# Fitting an antibody to a strand edge and an acidic helix

This site asks a binder to handle two kinds of chemistry at once. One side is a strand, running from K13 to L18, with backbone groups available for hydrogen bonding and greasy side chains among its lysines. The other is a helix where the acids D26 and E29 sit beside the nonpolar M30. Covering such a surface displaces water, so the polar groups that get buried need new partners.

The target is a MoaD/ThiS family protein from a Candidatus Woesearchaeota archaeon, and the binder is an antibody Fv.

Target sequence: MEVELFIEKENRKKMIKLEEGAILKDVLEMVNVNPVTIIASRNNEIILEDDKLNDKDKIKLLSVISGG

Starting Fv: VH: EVQLVESGAEVKKPGASVKVSCKASGYDFTRKTIHWVRQAPGQRLEWMGWIEPKDGETKYSQKFQDRVTITRDTSASTAYMELSSLRSEDTAIYYCARALKYAILDTSDPWTFLLIYWGQGTLVTVSS VL: QSALTQPASVSGSPGQSITISCTGTSSDKVNLDSVSWFQQHPGKAPKLMLYDVSTRPSGVSSRFSGSKSGNTASLTISGLQAEDEADYYCSSTDSSEKVVFGGGTKLTVL

Predicted structure:
Amino acid sequence: MEVELFIEKENRKKMIKLEEGAILKDVLEMVNVNPVTIIASRNNEIILEDDKLNDKDKIKLLSVISGG
Amino acid sequence: EVQLVESGAEVKKPGASVKVSCKASGYDFTRKTIHWVRQAPGQRLEWMGWIEPKDGETKYSQKFQDRVTITRDTSASTAYMELSSLRSEDTAIYYCARALKYAILDTSDPWTFLLIYWGQGTLVTVSS
Amino acid sequence: QSALTQPASVSGSPGQSITISCTGTSSDKVNLDSVSWFQQHPGKAPKLMLYDVSTRPSGVSSRFSGSKSGNTASLTISGLQAEDEADYYCSSTDSSEKVVFGGGTKLTVL
Repeated sequence: MEVELFIEKENRKKMIKLEEGAILKDVLEMVNVNPVTIIASRNNEIILEDDKLNDKDKIKLLSVISGG
Repeated sequence: EVQLVESGAEVKKPGASVKVSCKASGYDFTRKTIHWVRQAPGQRLEWMGWIEPKDGETKYSQKFQDRVTITRDTSASTAYMELSSLRSEDTAIYYCARALKYAILDTSDPWTFLLIYWGQGTLVTVSS
Repeated sequence: QSALTQPASVSGSPGQSITISCTGTSSDKVNLDSVSWFQQHPGKAPKLMLYDVSTRPSGVSSRFSGSKSGNTASLTISGLQAEDEADYYCSSTDSSEKVVFGGGTKLTVL
């Protein structure tokens, strides 16, 4: 299956091919992103690490900024 | 969290077989490939093959394809590598490694493997 | 013979930078766009230092960087430290989905 990935911190799009049944956690491992530092969305809805991905999904990895 | 724990060291005679196990934990065993890589003393890493645990599909190195069999037991989250007709040259450390199969899509990019997690290695000694 | 060729050894002094090369013999055999680098200390399993040419896994020092030019991938270690003394392997996948390792490079820190 093919997934478009947008990484906000890097302002970069990647097209990724994964095996059927892949979950968001696989993508996060691949791009070396700490899950606690981002919010992931698909079609403007939040998705979680164990959520199954679908072919042609457009995933956004948005950085979480906490006031400090 | 992801762990690969291999079976203990083995001593074998020439002509025997050895079966090394690799128990996986911390992830869904069926969703990642398991690779076997060996290293004889003072020698380079040698890839032996991989298995897709979901369906049992395997791919073997041409060097080992006549003697190696890689299997899995999904209910035990365990992969196995069996090497037959052992020779003294088969004395080595045998590693299992877990990989994500992926590709970065470009007009020319093939599938590849991300090998982050490795077992501790299993020493197999073949002596007469 | 490996389809990925590395120098047998390299050496450097603490604080210096060194580069280890990994040269493919044919584009039909091995994909250098997906090259990985592994560090191996004696008696230890290999540790992934870089993948996809230049991407570092979590916990790998920024002193390790990677690049590719033509049919050669390179691992560069800056600010060389005694702990960097190890064997280094490049790896990728051939067109038949088989993994290939380079011959390995012994790094000595003098």

All structures and outcomes here are computed, and only experiments could confirm the estimated effects on binding. Numbering is sequential along each chain, rather than following an antibody scheme. Binder residues carry VH or VL, and unprefixed residues belong to the target.

At the start, CDR-H3 pairs with the strand and reaches across to the helix, CDR-H1 meets D26, and VL sits by M30 and N32. Each design modifies the running best and is compared with it.

## 1. VL K29N and VL P57A

With VL K29N and VL P57A, the design scores above the starting Fv and becomes the running best. VL position 29, in CDR-L1, has no lasting contact with the target as either residue. VL position 57, in CDR-L2, only grazes N32 before and after, and VL S58 loses its backbone hydrogen bond to N32. These contacts do not explain the gain.

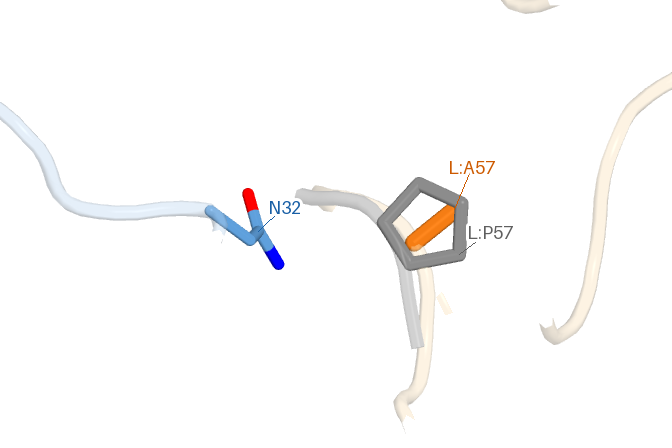
VL P57A beside N32, with the old side chain in gray, the new one in orange and the target's residues in blue. The close-ups each come from a single predicted structure, whose polar contacts are dashed; only those that persist from model to model count as bonds in the text.

## 2. VH K32R and VH K101E

Combining VH K32R with VH K101E scores far below the running best. VH K32, in CDR-H1, forms a salt bridge with D26, and VH K101, in CDR-H3, rests against E19. The variant cannot be placed reliably, so its contacts are unknown. A glutamate beside E19 could be repelled, but the bulkier arginine may also contribute.

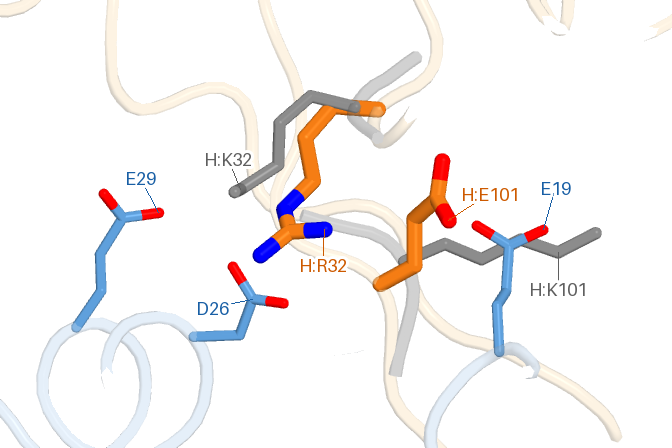
VH K32R and VH K101E laid onto the earlier design's pose, near E19, D26 and E29.

## 3. VH L105Y and VL A57V

VH L105Y plus VL A57V also lands far below the running best. VH L105, in CDR-H3, nestles among E2, M15, I16 and K17 and makes a backbone-to-backbone hydrogen bond with M15, whereas VL A57 just brushes N32. No dependable binding arrangement emerges for the variant. Tyrosine may fit the leucine's space poorly, though the valine's effect cannot be separated out.

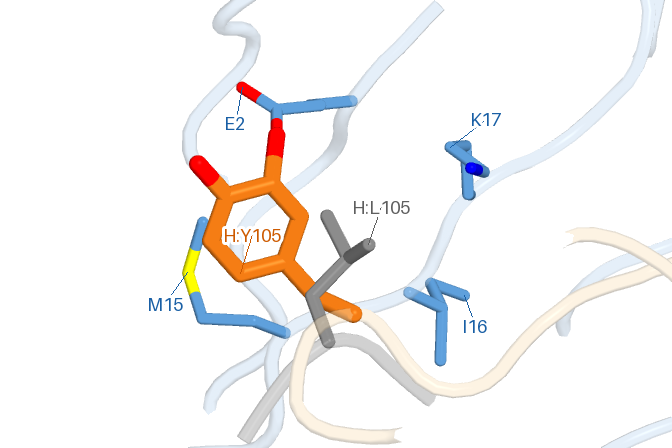
VH L105Y with E2, M15, I16 and K17.

## 4. VH I116R

The single substitution VH I116R scores above the running best and is carried forward. At this CDR-H3 position, isoleucine offers E29 only a nonpolar surface. Arginine keeps that contact while adding a salt bridge and a hydrogen bond to the E29 backbone. VL Y51 also gains hydrogen bonds to the backbone of E29 and N32. The likely benefit is a long, positive side chain that complements the acid it lies against.

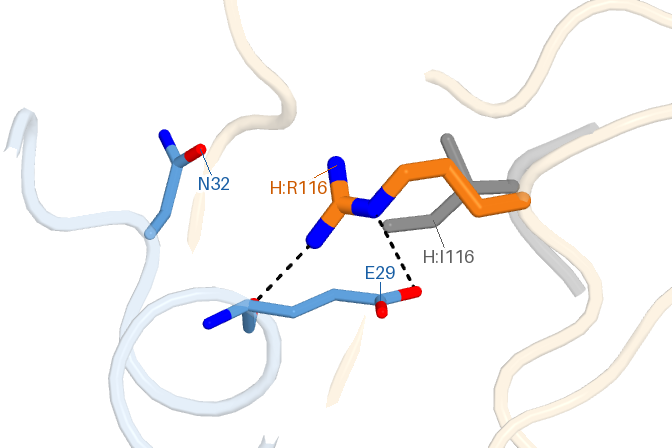
VH I116R with E29 and N32.

## 5. VH R31L and VH Y102R

Together, VH R31L and VH Y102R score far below the running best. In CDR-H1, VH R31 touches I23 and forms a salt bridge with D26, but leucine contacts only G21. In CDR-H3, VH R102 still lies against M30, now bringing a charge to a nonpolar side chain. VL Y51 loses its hydrogen bonds to M30 and N32. A new salt bridge from VH K101 to E19 and a contact from VL T55 to N32 apparently cannot compensate.

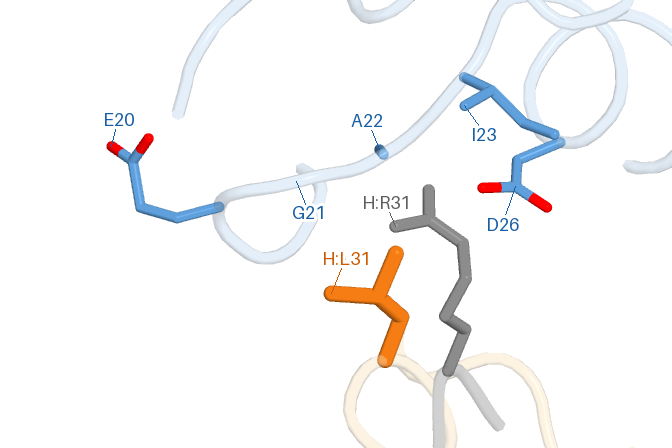
VH R31L with E20, G21, A22, I23 and D26.

## 6. VH A103Y and VH L105R

The design carrying VH A103Y and VH L105R falls far below the running best. Both original CDR-H3 residues pair backbone to backbone with the strand, VH A103 at K17 and VH L105 at M15. The variant's position on the target is uncertain. Larger side chains could disrupt this close pairing, and arginine would bring positive charge near K17.

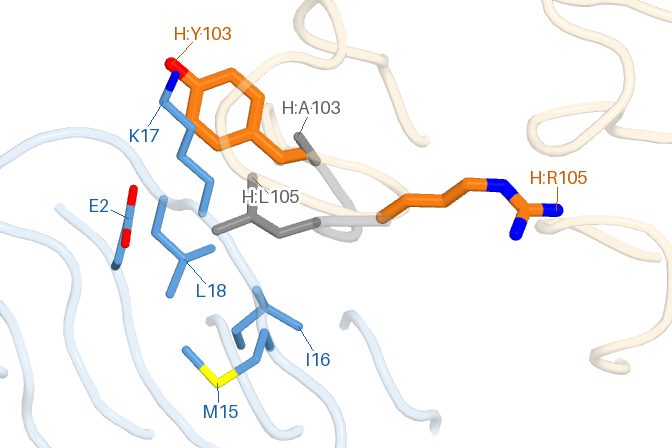
VH L105R and VH A103Y laid onto the earlier design's pose, near E2, M15, I16, K17 and L18.

## 7. VH E52D and VH R116K

VH E52D with VH R116K scores about level with the running best, which stays in place. Shortening the CDR-H2 acid still leaves a negative charge near E19. VH K116 touches E29 without arginine's salt bridge or hydrogen bond. VH L114 gains contact with E29, and VL Y51 loses its bond to N32. The tie suggests that positive charge near E29 may matter more than arginine's exact bonds.

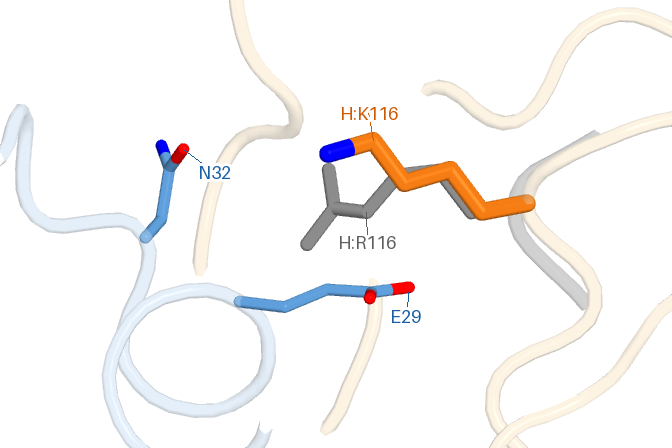
VH R116K with E29 and N32.

## 8. VH K32H and VH P110I

Introducing VH K32H and VH P110I puts the design far above the running best, and both are kept. Histidine replaces lysine's salt bridge to D26 with a hydrogen bond. VH position 110, in CDR-H3, makes no persistent target contact either way, but neighboring VH D109 gains a backbone hydrogen bond to K17. Removing proline may let the loop settle differently, or histidine may fit better beside D26. Neither is tested alone, so the credit belongs to the pair.

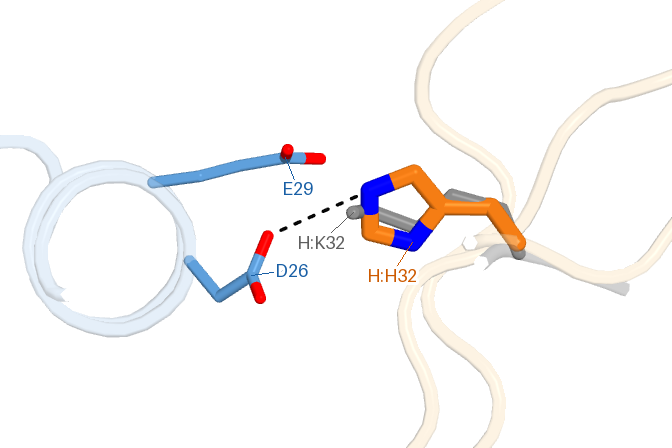
VH K32H with D26 and E29.

## 9. VH Y102I and VH R116E

Pairing VH Y102I with VH R116E scores far below the running best. Isoleucine retains the M30 contact and adds L18, but VH E116 exchanges arginine's bonds to E29 for a close approach of like charges. VH L100 loses contact with E29 and M30, and VH D109 loses its bond to K17. Repulsion is a plausible cause, although the missing aromatic ring may matter too.

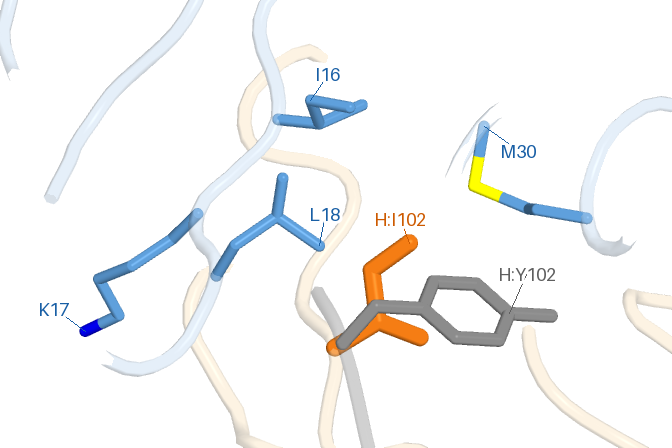
VH Y102I with I16, K17, L18 and M30.

## 10. VH R31D and VH I104Q

With VH R31D and VH I104Q, the score drops far below the running best. The antibody also adopts a different pose. VH R31's salt bridge to D26, hydrogen bond to the G21 backbone and contact with I23 give way to an aspartate against M30, close to both D26 and E29. In CDR-H3, VH I104 skims M15, while glutamine skims R12, K13 and K14. An acid probably suits this acidic patch poorly.

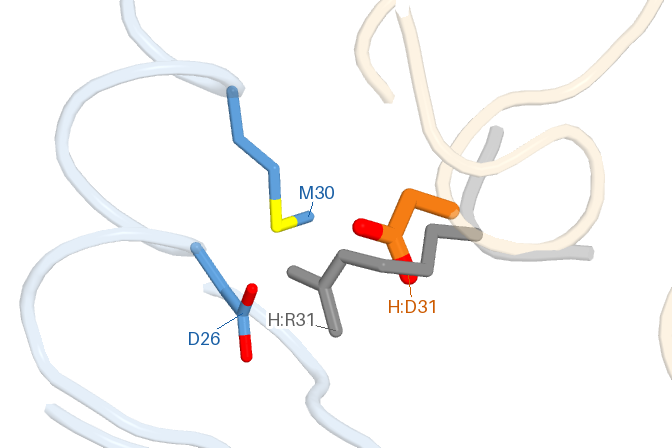
VH R31D with D26 and M30, with the old binder laid onto the new pose.

## 11. VH K54H and VH D106Y

VH K54H and VH D106Y together score below the running best. VH K54, in CDR-H2, has only a glancing contact with E20, which histidine does not maintain. VH D106, in CDR-H3, lies against K14 and hydrogen-bonds to the M15 backbone, whereas tyrosine merely grazes M15. The bond from VH D109 to K17 disappears too, suggesting a looser hold on the strand.

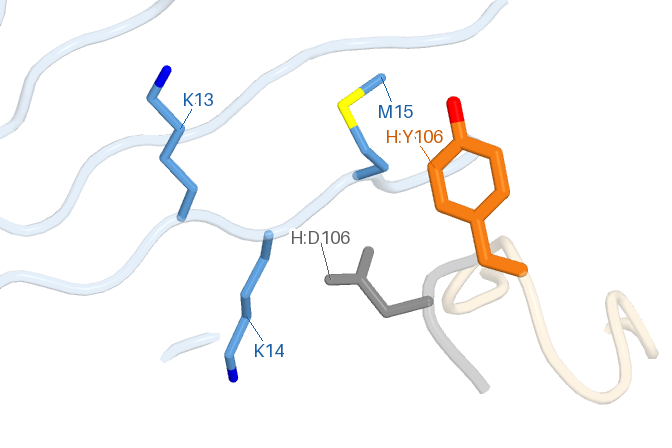
VH D106Y with K13, K14 and M15.

## 12. VH L105Q and VL R56L

This design, with VH L105Q and VL R56L, comes in below the running best. Glutamine gives up leucine's snug fit and backbone pairing, keeping only a faint touch on M15. VH D106 loses K14, and VH D109 loses its bond to K17. In CDR-L2, VL L56 preserves the hydrogen bond to N32, as a backbone interaction can. The visible damage therefore centers on the strand.

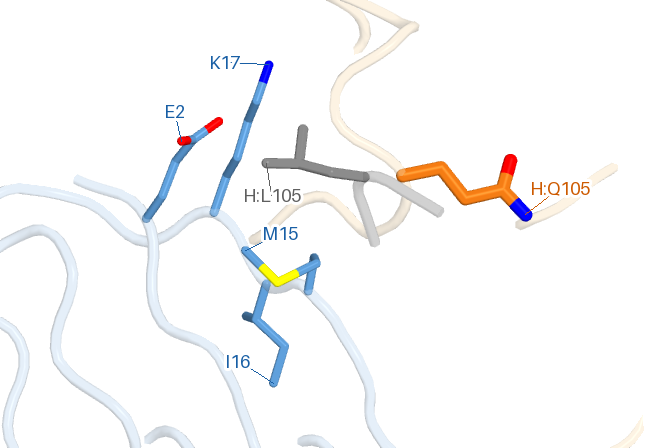
VH L105Q with E2, M15, I16 and K17.

## 13. VH Y102T and VL Y51F

Making VH Y102T and VL Y51F leaves the design far below the running best. Threonine still touches M30 and adds a hydrogen bond to the K17 backbone. The framework residue VL Y51 hydrogen-bonds to the backbone of E29, M30 and N32. Phenylalanine contacts M30 and N32 but lacks the hydroxyl for those bonds. VH I104 gains M30, and VH R116 and VL S58 gain bonds to N32, yet these seem not to replace what the tyrosines supply.

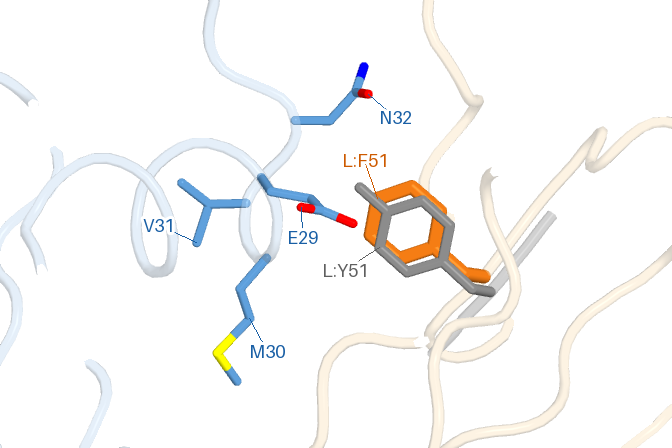
VL Y51F with E29, M30, V31 and N32.

## 14. VH Y117D and VL Y51G

The combination of VH Y117D and VL Y51G scores far below the running best. CDR-H3 residue VH Y117 just reaches E29, while neither replacement holds any target contact. VH R116 loses its salt bridge and VH L100 loses D26, although VH H32 settles against D26 and VL S58 bonds to N32. Removing both rings may leave the surface facing the helix poorly supported.

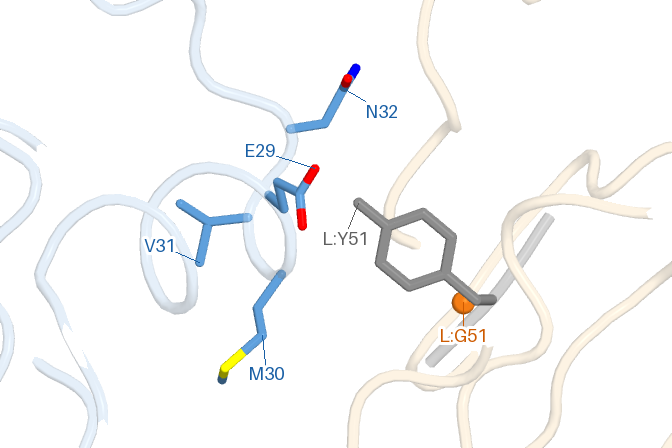
VL Y51G with E29, M30, V31 and N32.

## 15. VH E52R and VL Y51K

VH E52R alongside VL Y51K scores about the same as the running best and is not carried forward. Arginine turns the like-charge encounter with E19 into a salt bridge. Lysine keeps only the M30 backbone hydrogen bond from tyrosine's contacts. VH R116 gains a bond to N32, while VH D106 loses K14. A gain at E19 may offset a loss at the helix, or both substitutions may be nearly neutral.

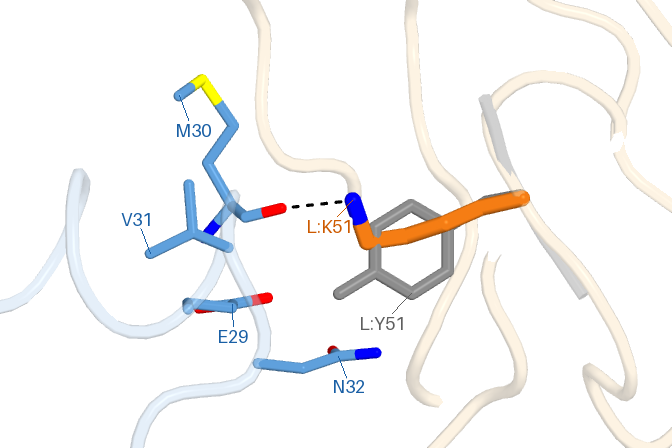
VL Y51K with E29, M30, V31 and N32.

## 16. VH R31G and VL Y51I

Substituting VH R31G and VL Y51I gives a score below the running best. Glycine loses arginine's contacts with G21, I23 and D26. Isoleucine has no side-chain hydrogen-bond donor and only brushes E29 and M30. Other contacts shuffle, with gains at L18, D26 and M30 and losses at K14, I16 and E29. The missing polar bonds are a reasonable explanation.

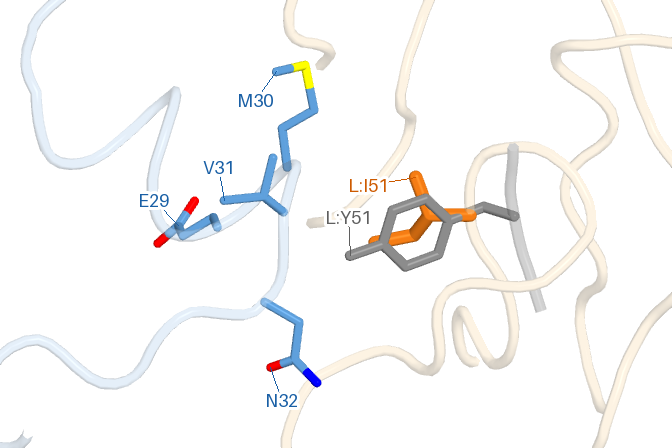
VL Y51I with E29, M30, V31 and N32.

## 17. VH D106F

On its own, VH D106F scores below the running best. Phenylalanine rests on M15 but loses aspartate's K14 contact and hydrogen bond to the M15 backbone. Next door, VH L105 loses I16 and K17. As with tyrosine in design 11, a large ring seems a poor replacement for a small acid beside a lysine.

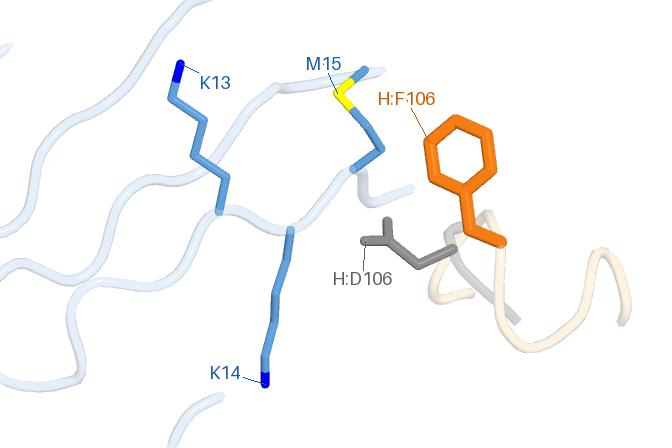
VH D106F with K13, K14 and M15.

## 18. VH L105S and VH Y117T

VH L105S plus VH Y117T scores far below the running best. Serine keeps the backbone pairing and contact with M15 and hydrogen-bonds to E2, but no longer covers I16 or K17. Threonine loses tyrosine's slight contact with E29, and VH L100 loses E29 too. VH D106 shifts from K14 to M15, while VH D109 swaps its backbone bond to K17 for a salt bridge. The new polar bonds apparently do not repay the lost packing.

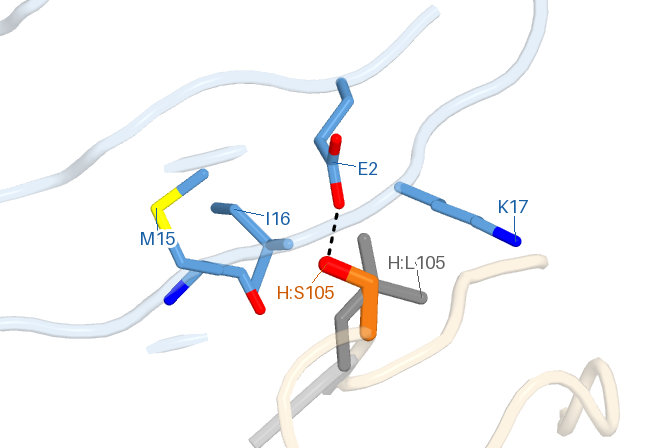
VH L105S with E2, M15, I16 and K17.

## What this target wants

The overall best is design 8, which scores far above the start and has a confidently predicted interface. It carries VH K32H, VH P110I, VH I116R, VL K29N and VL P57A.

Final Fv: VH: EVQLVESGAEVKKPGASVKVSCKASGYDFTRHTIHWVRQAPGQRLEWMGWIEPKDGETKYSQKFQDRVTITRDTSASTAYMELSSLRSEDTAIYYCARALKYAILDTSDIWTFLLRYWGQGTLVTVSS VL: QSALTQPASVSGSPGQSITISCTGTSSDNVNLDSVSWFQQHPGKAPKLMLYDVSTRASGVSSRFSGSKSGNTASLTISGLQAEDEADYYCSSTDSSEKVVFGGGTKLTVL

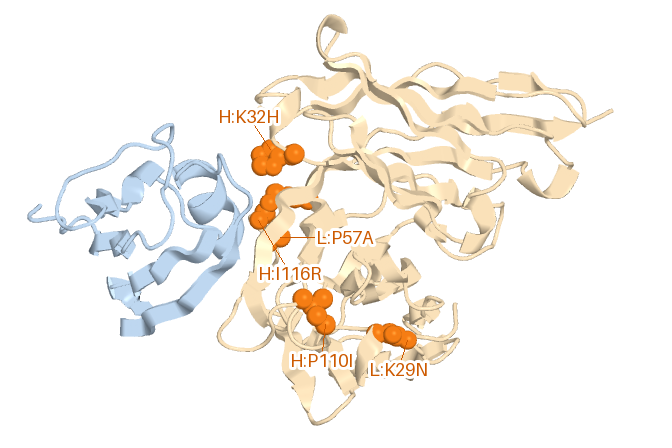
The final complex, with the target in pale blue, the binder in pale orange and side chains that differ from the start as orange spheres.

Along the strand, the predictions favor backbone pairing through VH A103 and VH L105, a medium-sized nonpolar side chain at VH position 105, and a small acid at VH position 106. Every design replacing VH L105 scores lower, though each includes another substitution. VH D109 and VH W111 extend the modelled contact along K17 to E19.

At the helix, they favor positive or hydrogen-bonding partners for the acids: VH R31 and VH H32 at D26, and VH R98 and arginine, or possibly lysine, at VH position 116 for E29. VH L100 and the ring of VH Y102 cover M30. VL position 51 appears to prefer a side chain that can donate a hydrogen bond to the target backbone, with tyrosine retained and lysine tolerated alongside VH E52R.

The predictions argue against acids facing D26 or E29, aromatic rings at VH position 106, and giving up the nonpolar fit of VH L105 or the ring of VH Y102 for an extra polar bond.